# A minibinder for the Pam3 baseplate plug protein gp18

A tyrosine on a helix of the target lay against the binder's fourth helix in the starting model. The target was the gp18 domain-containing baseplate plug protein of cyanophage Pam3, and the binder an 89-residue helical miniprotein. All structures and outcomes here came from computation, and none from experiment.

Target sequence: MSYYEIPLTTTPFDQKTFKLTLDGERNINILLKLRYYDLYELWVADVCDNSTGEELITGMPLVPGIDLLGQYAYLNIGSAQIVAVGPTAQEQPDNETLGSAWVLLWGDGS

Starting binder: MSLEEEMFLILDEFAKAMKDPEVRKELKKEAKKKDGSNKWLLKQGAKDGEKFVNMMKDIIEDAGEITPEKFRPNYEAVMAIKKFLKEIQ

Modelled complex:
Amino acid sequence: MSYYEIPLTTTPFDQKTFKLTLDGERNINILLKLRYYDLYELWVADVCDNSTGEELITGMPLVPGIDLLGQYAYLNIGSAQIVAVGPTAQEQPDNETLGSAWVLLWGDGS
Amino acid sequence: MSLEEEMFLILDEFAKAMKDPEVRKELKKEAKKKDGSNKWLLKQGAKDGEKFVNMMKDIIEDAGEITPEKFRPNYEAVMAIKKFLKEIQ
């Protein structure tokens, strides 16, 4: 059971790729496409298979308190959480704090 | 009727239903049964139905051409709402 921090920034319309090995043996290759809705103070991601270009999840809110991939166990791409790095009054990451005060963890799950 | 239009109609009916505090209470119970993004989305709908509907419509419009497979978290949330609305009638 391992979780890795996925480095994110607040660059508008950013795309981030990363590779992880899950359960010590299953490799995944992910492309995240990020966008921010300032009216709702909400980051949203599309999750793609970077090897094939297939969009696996579209419109995933980046919010804490849940396993972001909890309804997607059938995709076999692990578990993911948004977590605060210390005390904060914010309920979720905004356009100044994604990748700093709020970080994305991705790993094997449990 | 397109998939986008169908989802917008469901969201409009949801906004009307969320004016009733007892319906919001029932939706909070239903949201606790969900995982991942659906749990968060349904909790937002119970908290502020109008803001939730506007947010969902903006996300849907930005997605472009949608199919259930490509738009899974939001499509599944709207379908869960449709089912919920039928159950409370």

That tyrosine was target Tyr40. Binder helix 4 also met target Tyr37 and Leu42, while helices 3 and 5 mostly touched loop residues from Ile57 to Tyr72. Each step began from the best design so far.

## Around target Tyr40

Scoring the swap of binder lysine 51 to asparagine suggested much poorer binding. Lys51, in helix 4, had rested against target Tyr40, and the variant could not be placed reliably. Asparagine may have been too short to cover the ring.

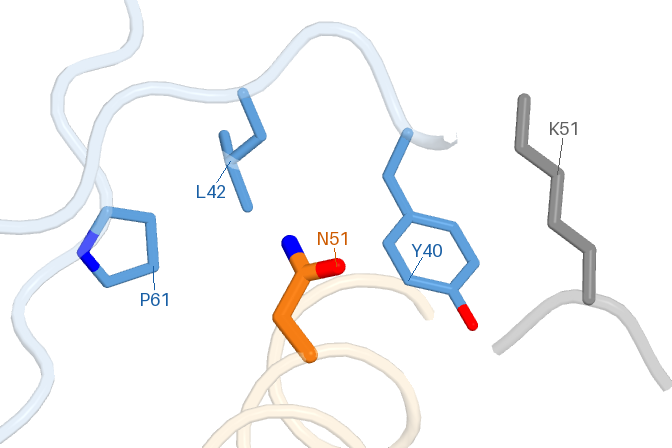
Lysine 51 (gray) to asparagine (orange), overlaid on the earlier pose, with target Tyr40, Leu42 and Pro61 in blue. The close-ups each come from a single predicted structure, whose polar contacts are dashed; the text follows the consensus of the predictions, so the two can differ.

Swapping glycine 36 to serine and methionine 55 to tyrosine was predicted to put the binder behind the starting design. Loop position 36 only grazed the target either way. Tyr55 still met target Tyr40 and Leu42, but the binder shifted, losing backbone hydrogen bonds to target Tyr40 and Gln71 while gaining some packing elsewhere. The bulkier ring may have forced the shift, though neither swap was tried alone.

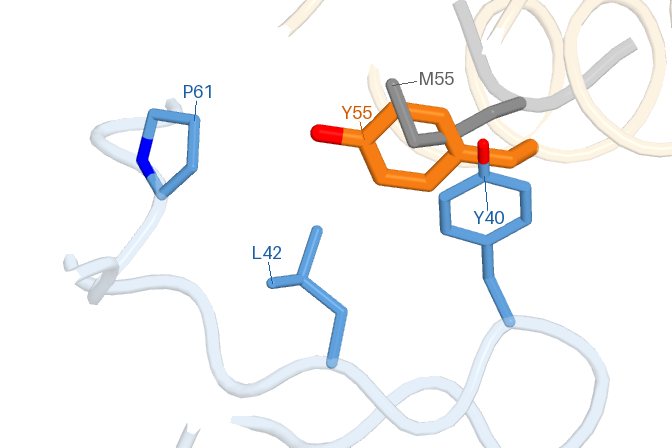
Methionine 55 to tyrosine, beside target Tyr40, Leu42 and Pro61.

## The binder's body and the target's loops

The phenylalanine 8 to methionine variant, modelled with the target, seemed a stronger binder and was carried forward. Neither residue, in helix 1, made a lasting target contact, and hydrogen bonds from binder Lys70 to target Thr58 and binder Arg72 to target Tyr74 disappeared. The contacts did not explain the gain.

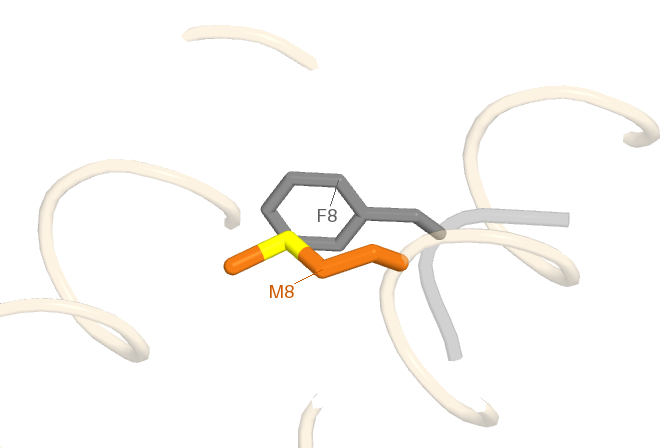
Phenylalanine 8 to methionine, with no target residue near enough to draw.

In predicted binding, arginine 72 to proline was a setback. Both residues lay against target Thr58 in these models. Proline lacks a backbone amide hydrogen and a polar tip, so it may have constrained helix 5 or removed chances to hydrogen bond.

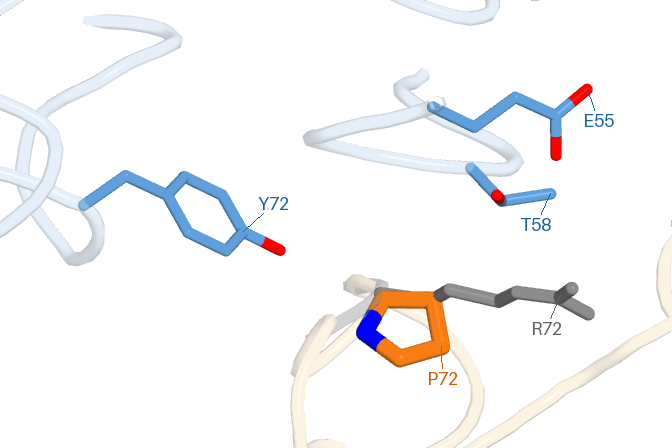
Arginine 72 to proline, near target Glu55, Thr58 and Tyr72.

Serine 37 to tyrosine strengthened computed binding and was kept. The serine, in helix 3, had offered only a backbone hydrogen bond to target Gln71. The tyrosine settled against target Met60, Pro61, Ile66 and Leu68 and hydrogen bonded to the Pro61 backbone, apparently suiting a greasy patch with an available carbonyl. Binder Glu69 and Lys70 also gained backbone bonds to target Tyr72.

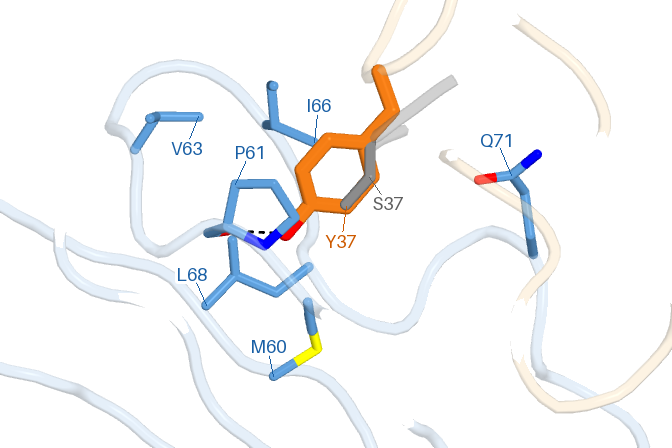
Serine 37 to tyrosine, among target Met60, Pro61, Ile66, Leu68 and Gln71.

With asparagine 38 to aspartate and lysine 70 to glutamine in place, the modelled binder underperformed the best design so far. Position 38 had no stable contact either way. Gln70 retained the hydrogen bonds involving backbone, but lost lysine's salt bridge to target Glu54 and its packing against Glu55 and Leu56. Lost positive charge was a plausible cause, though not isolated.

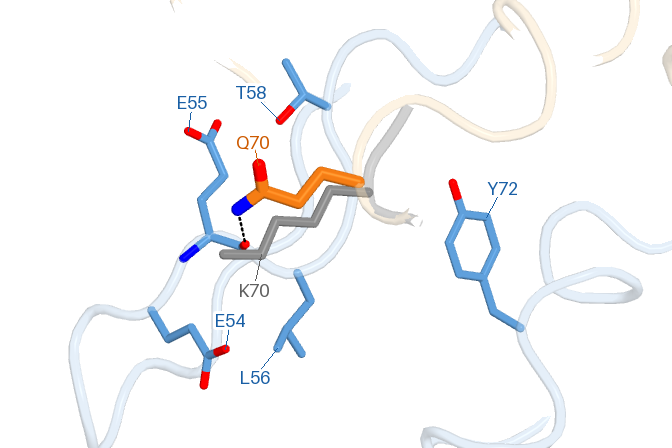
Lysine 70 to glutamine, beside target Glu54, Glu55, Leu56 and Thr58.

Scoring binder tyrosine 37 to leucine suggested far poorer binding. No trustworthy complex emerged. Leucine was greasy enough for the patch around target Met60, but lacked tyrosine's reach and its means of bonding to the Pro61 backbone.

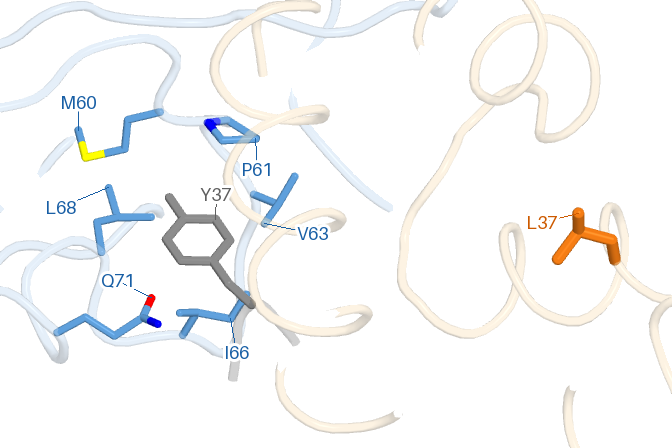
Binder tyrosine 37 to leucine, overlaid on the earlier pose near target Met60, Pro61, Ile66 and Leu68.

Arginine 72 to glutamine was expected to come out far behind the best design so far. By now Arg72 bonded to the backbone of target Gln71, leaned on Gln71 and Tyr74, and bonded through its own backbone to target Tyr72. Glutamine merely brushed Tyr72, and the neighboring backbone bonds to that residue vanished too. Arginine's length seemed to steady the segment.

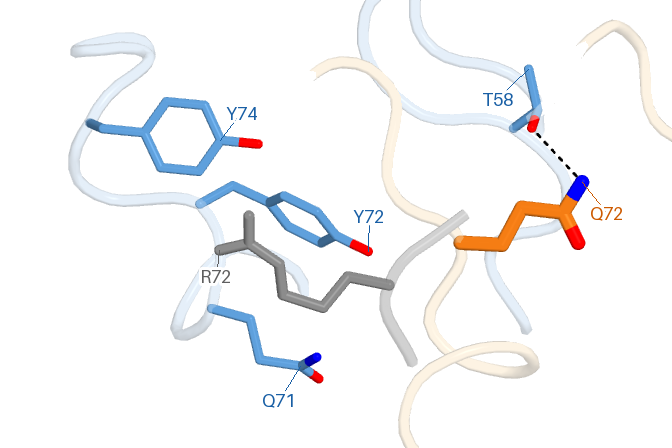
Arginine 72 to glutamine, near target Gln71, Tyr72 and Tyr74.

The phenylalanine 71 to glutamine variant appeared a weaker binder in the model. Packing against target Thr58 and Gly59 gave way to a hydrogen bond with Thr58, and neighboring residues lost contacts with target Leu56 and Tyr72. The ring probably seated helix 5 better than an amide could.

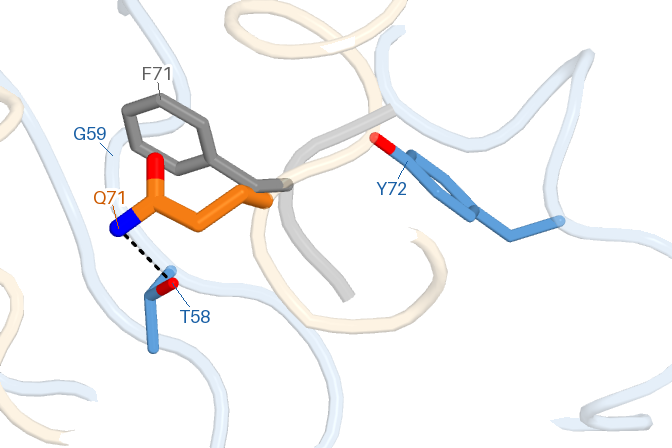
Phenylalanine 71 to glutamine, beside target Thr58, Gly59 and Tyr72.

For predicted binding, glutamate 69 to arginine was neither a clear gain nor a loss, and it was not kept. This loop residue traded a backbone bond to target Tyr72 for one to Tyr74, plus packing there. Its charge seemed to matter little.

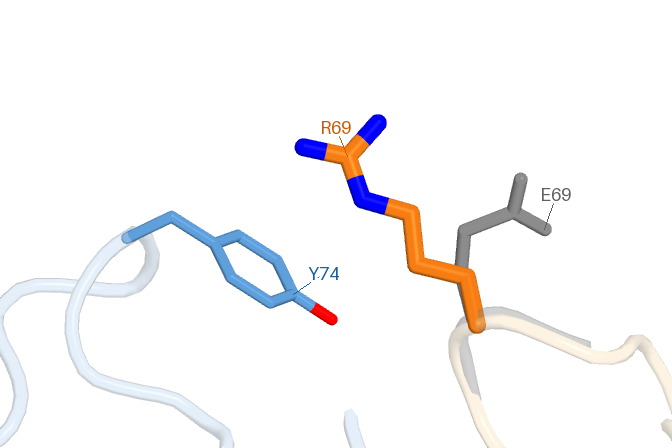
Glutamate 69 to arginine, beside target Tyr74.

Glycine 64 to glutamate together with lysine 70 to glutamate weakened computed binding. Glu64 brought a negative charge close to target Glu55, where the loop glycine had hardly touched. Glu70 lost the salt bridge to target Glu54 and the contacts with Glu55. Either acid could have been repelled by this acidic edge.

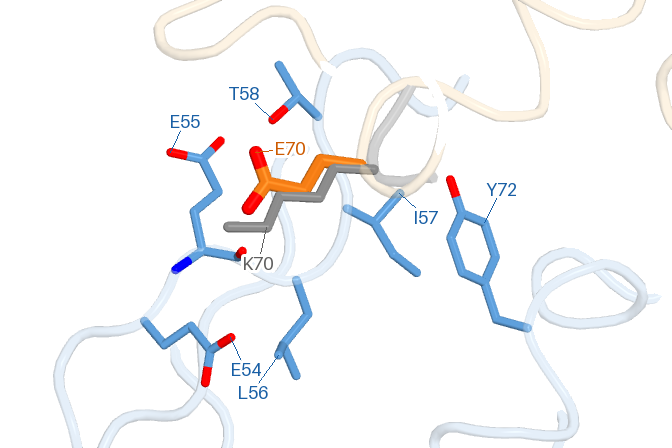
Lysine 70 to glutamate, near target Glu54, Glu55, Leu56 and Thr58.

With its tyrosine 37 swapped to phenylalanine, the binder was predicted to fall far short of the best design so far. Only a hydroxyl was removed, yet no dependable binding position remained. This suggested that a large side chain here needed the bond to the target Pro61 backbone, consistent with the leucine result.

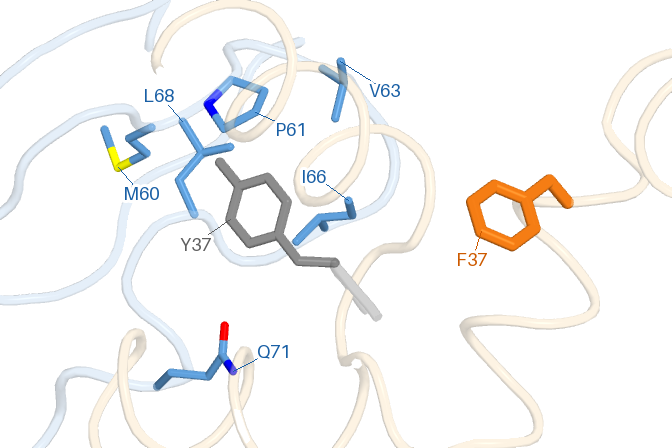
Binder tyrosine 37 to phenylalanine, overlaid on the earlier pose near target Met60, Pro61, Ile66 and Leu68.

## The target's strands and the stretch around Gly59

Scoring isoleucine 59 to arginine pointed to much poorer binding. Ile59, in helix 4, had nestled against target strand residues Tyr37 and Val44, and the variant found no convincing fit. A long, charged side chain was probably hard to bury there.

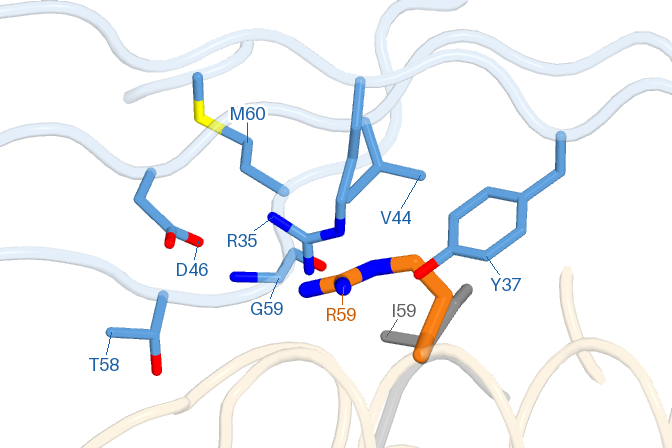
Isoleucine 59 to arginine, overlaid on the earlier pose near target Arg35, Tyr37 and Val44.

Glutamate 65 to aspartate with asparagine 74 to glutamate was expected to trail the best design so far by a wide margin. Loop position 65 lost its backbone bonds to target Glu55 and Thr58. Glu74 touched target Gly59 but no longer bonded to its backbone, perhaps because a carboxylate cannot donate a hydrogen bond. Other contacts rearranged, and the swaps' effects could not be separated.

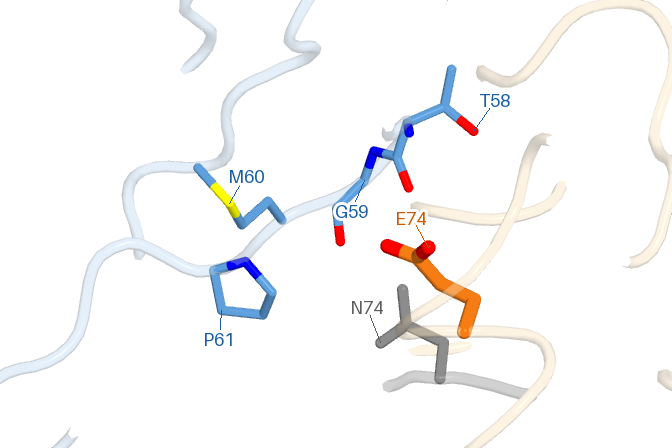
Asparagine 74 to glutamate, beside target Thr58, Gly59 and Met60.

The variant combining lysine 70 to histidine and asparagine 74 to threonine looked a far weaker binder when modelled. His70 held on to target Leu56 and Thr58 but let go of Glu54, Glu55 and Tyr72. Thr74 scarcely reached target Gly59, and binder Arg72 lost target Gln71. Either swap may have loosened helix 5.

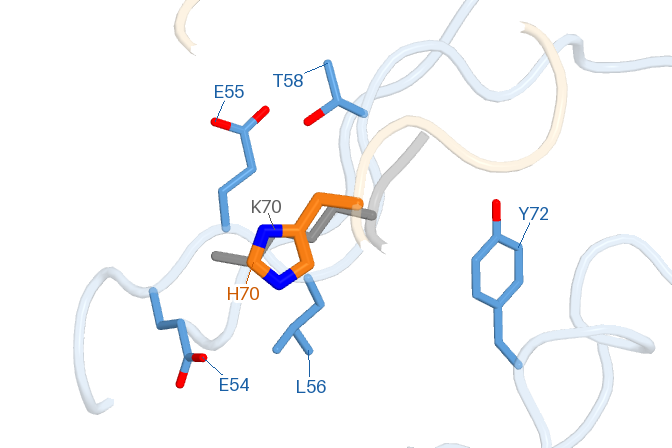
Lysine 70 to histidine, near target Glu54, Glu55, Leu56 and Thr58.

In computed binding, lysine 70 to tryptophan was a move backward. Tryptophan preserved lysine's packing and hydrogen bonds, but not the salt bridge to target Glu54. Made alone, this swap gave the clearest hint that positive charge helped here.

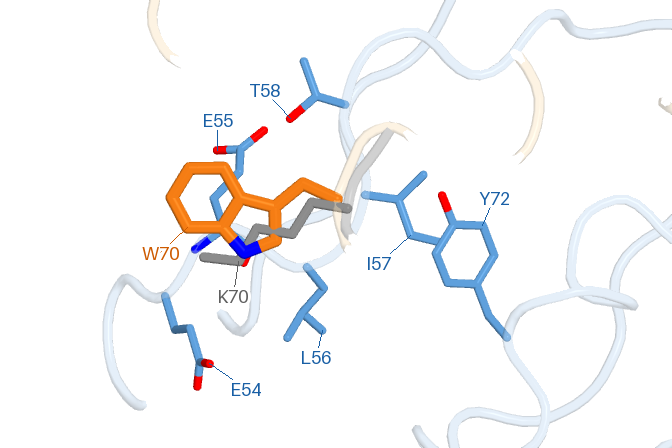
Lysine 70 to tryptophan, near target Glu54, Glu55, Leu56 and Tyr72.

## Beside target Leu42 and Pro61

Methionine 55 to isoleucine sharply weakened predicted binding. Packing against target Tyr40 and Leu42 persisted, but the backbone bond to Tyr40 went, as it had with tyrosine here. Flexible, unbranched methionine may have fitted where stiffer shapes did not.

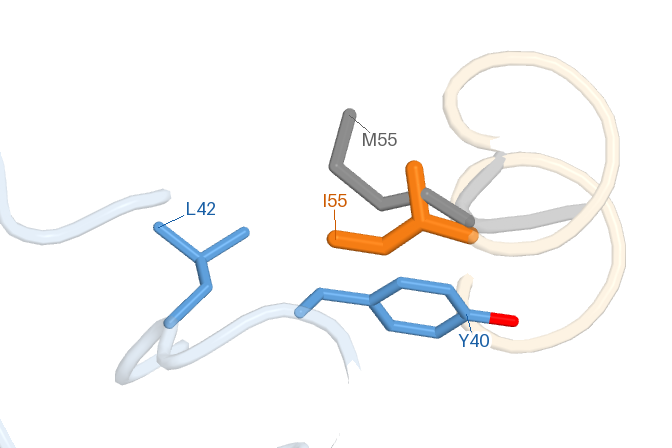
Methionine 55 to isoleucine, beside target Tyr40 and Leu42.

With lysine 34 to tyrosine and leucine 41 to histidine in place, the modelled binder outperformed the best design so far, and both were kept. Loop position 34 still had no regular target contact, while His41 in helix 3 newly grazed target Pro61. Binder Arg72 gained a hydrogen bond to target Tyr74, and binder Pro73 met target Ile57. Binder Met55 lost its backbone bond to target Tyr40, so that bond seemed dispensable. The gain may have been indirect, and neither swap could be credited alone.

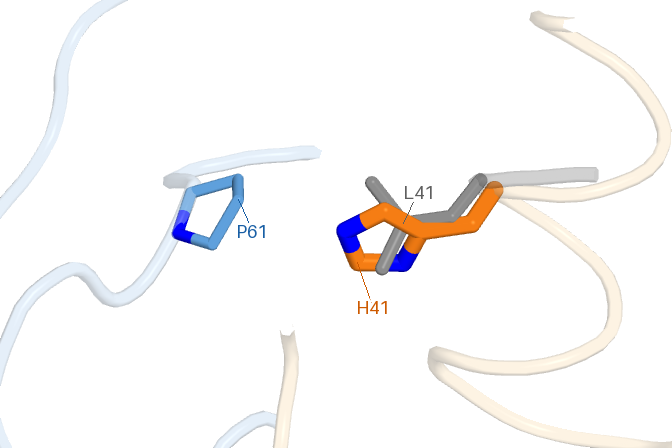
Leucine 41 to histidine, near target Pro61.

## The whole interface

The best design overall carried Met8, Tyr34, Tyr37 and His41. It had a confidently modelled interface and was predicted to bind far better than the start.

Final binder: MSLEEEMMLILDEFAKAMKDPEVRKELKKEAKKYDGYNKWHLKQGAKDGEKFVNMMKDIIEDAGEITPEKFRPNYEAVMAIKKFLKEIQ

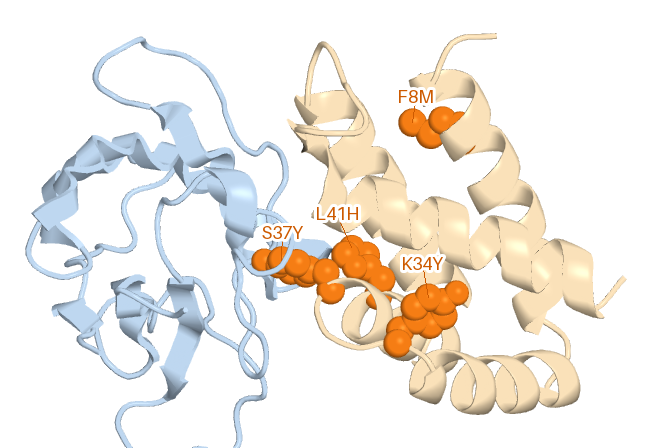
The final complex, with the target pale blue, the binder pale orange and the changed side chains as orange spheres.

The predictions favored tyrosine at binder position 37, with its ring on the target's Met60, Pro61, Ile66 and Leu68 and its hydroxyl on the Pro61 backbone. In helix 4 they favored long Lys51 and flexible Met55 against target Tyr40, and hydrophobic Ile59 against target Tyr37 and Val44. Binder Trp40, Asn54, Asp58 and Asp62 also lined the interface but were never varied.

In helix 5 they favored positive Lys70 near the target's acidic edge, although its salt bridge was absent from the final model, aromatic Phe71 on target Thr58, and long Arg72 reaching target Gln71 and Tyr74. The amide of binder Asn74 appeared to suit the target Gly59 backbone, though it was changed only in paired swaps. Binder position 69 tolerated either charge.

The predictions went against purely hydrophobic replacements at binder position 37, shorter residues at 51 or 72, branching or possibly a ring at 55, arginine at 59, glutamine at 71, and probably added acids near target Glu54 and Glu55.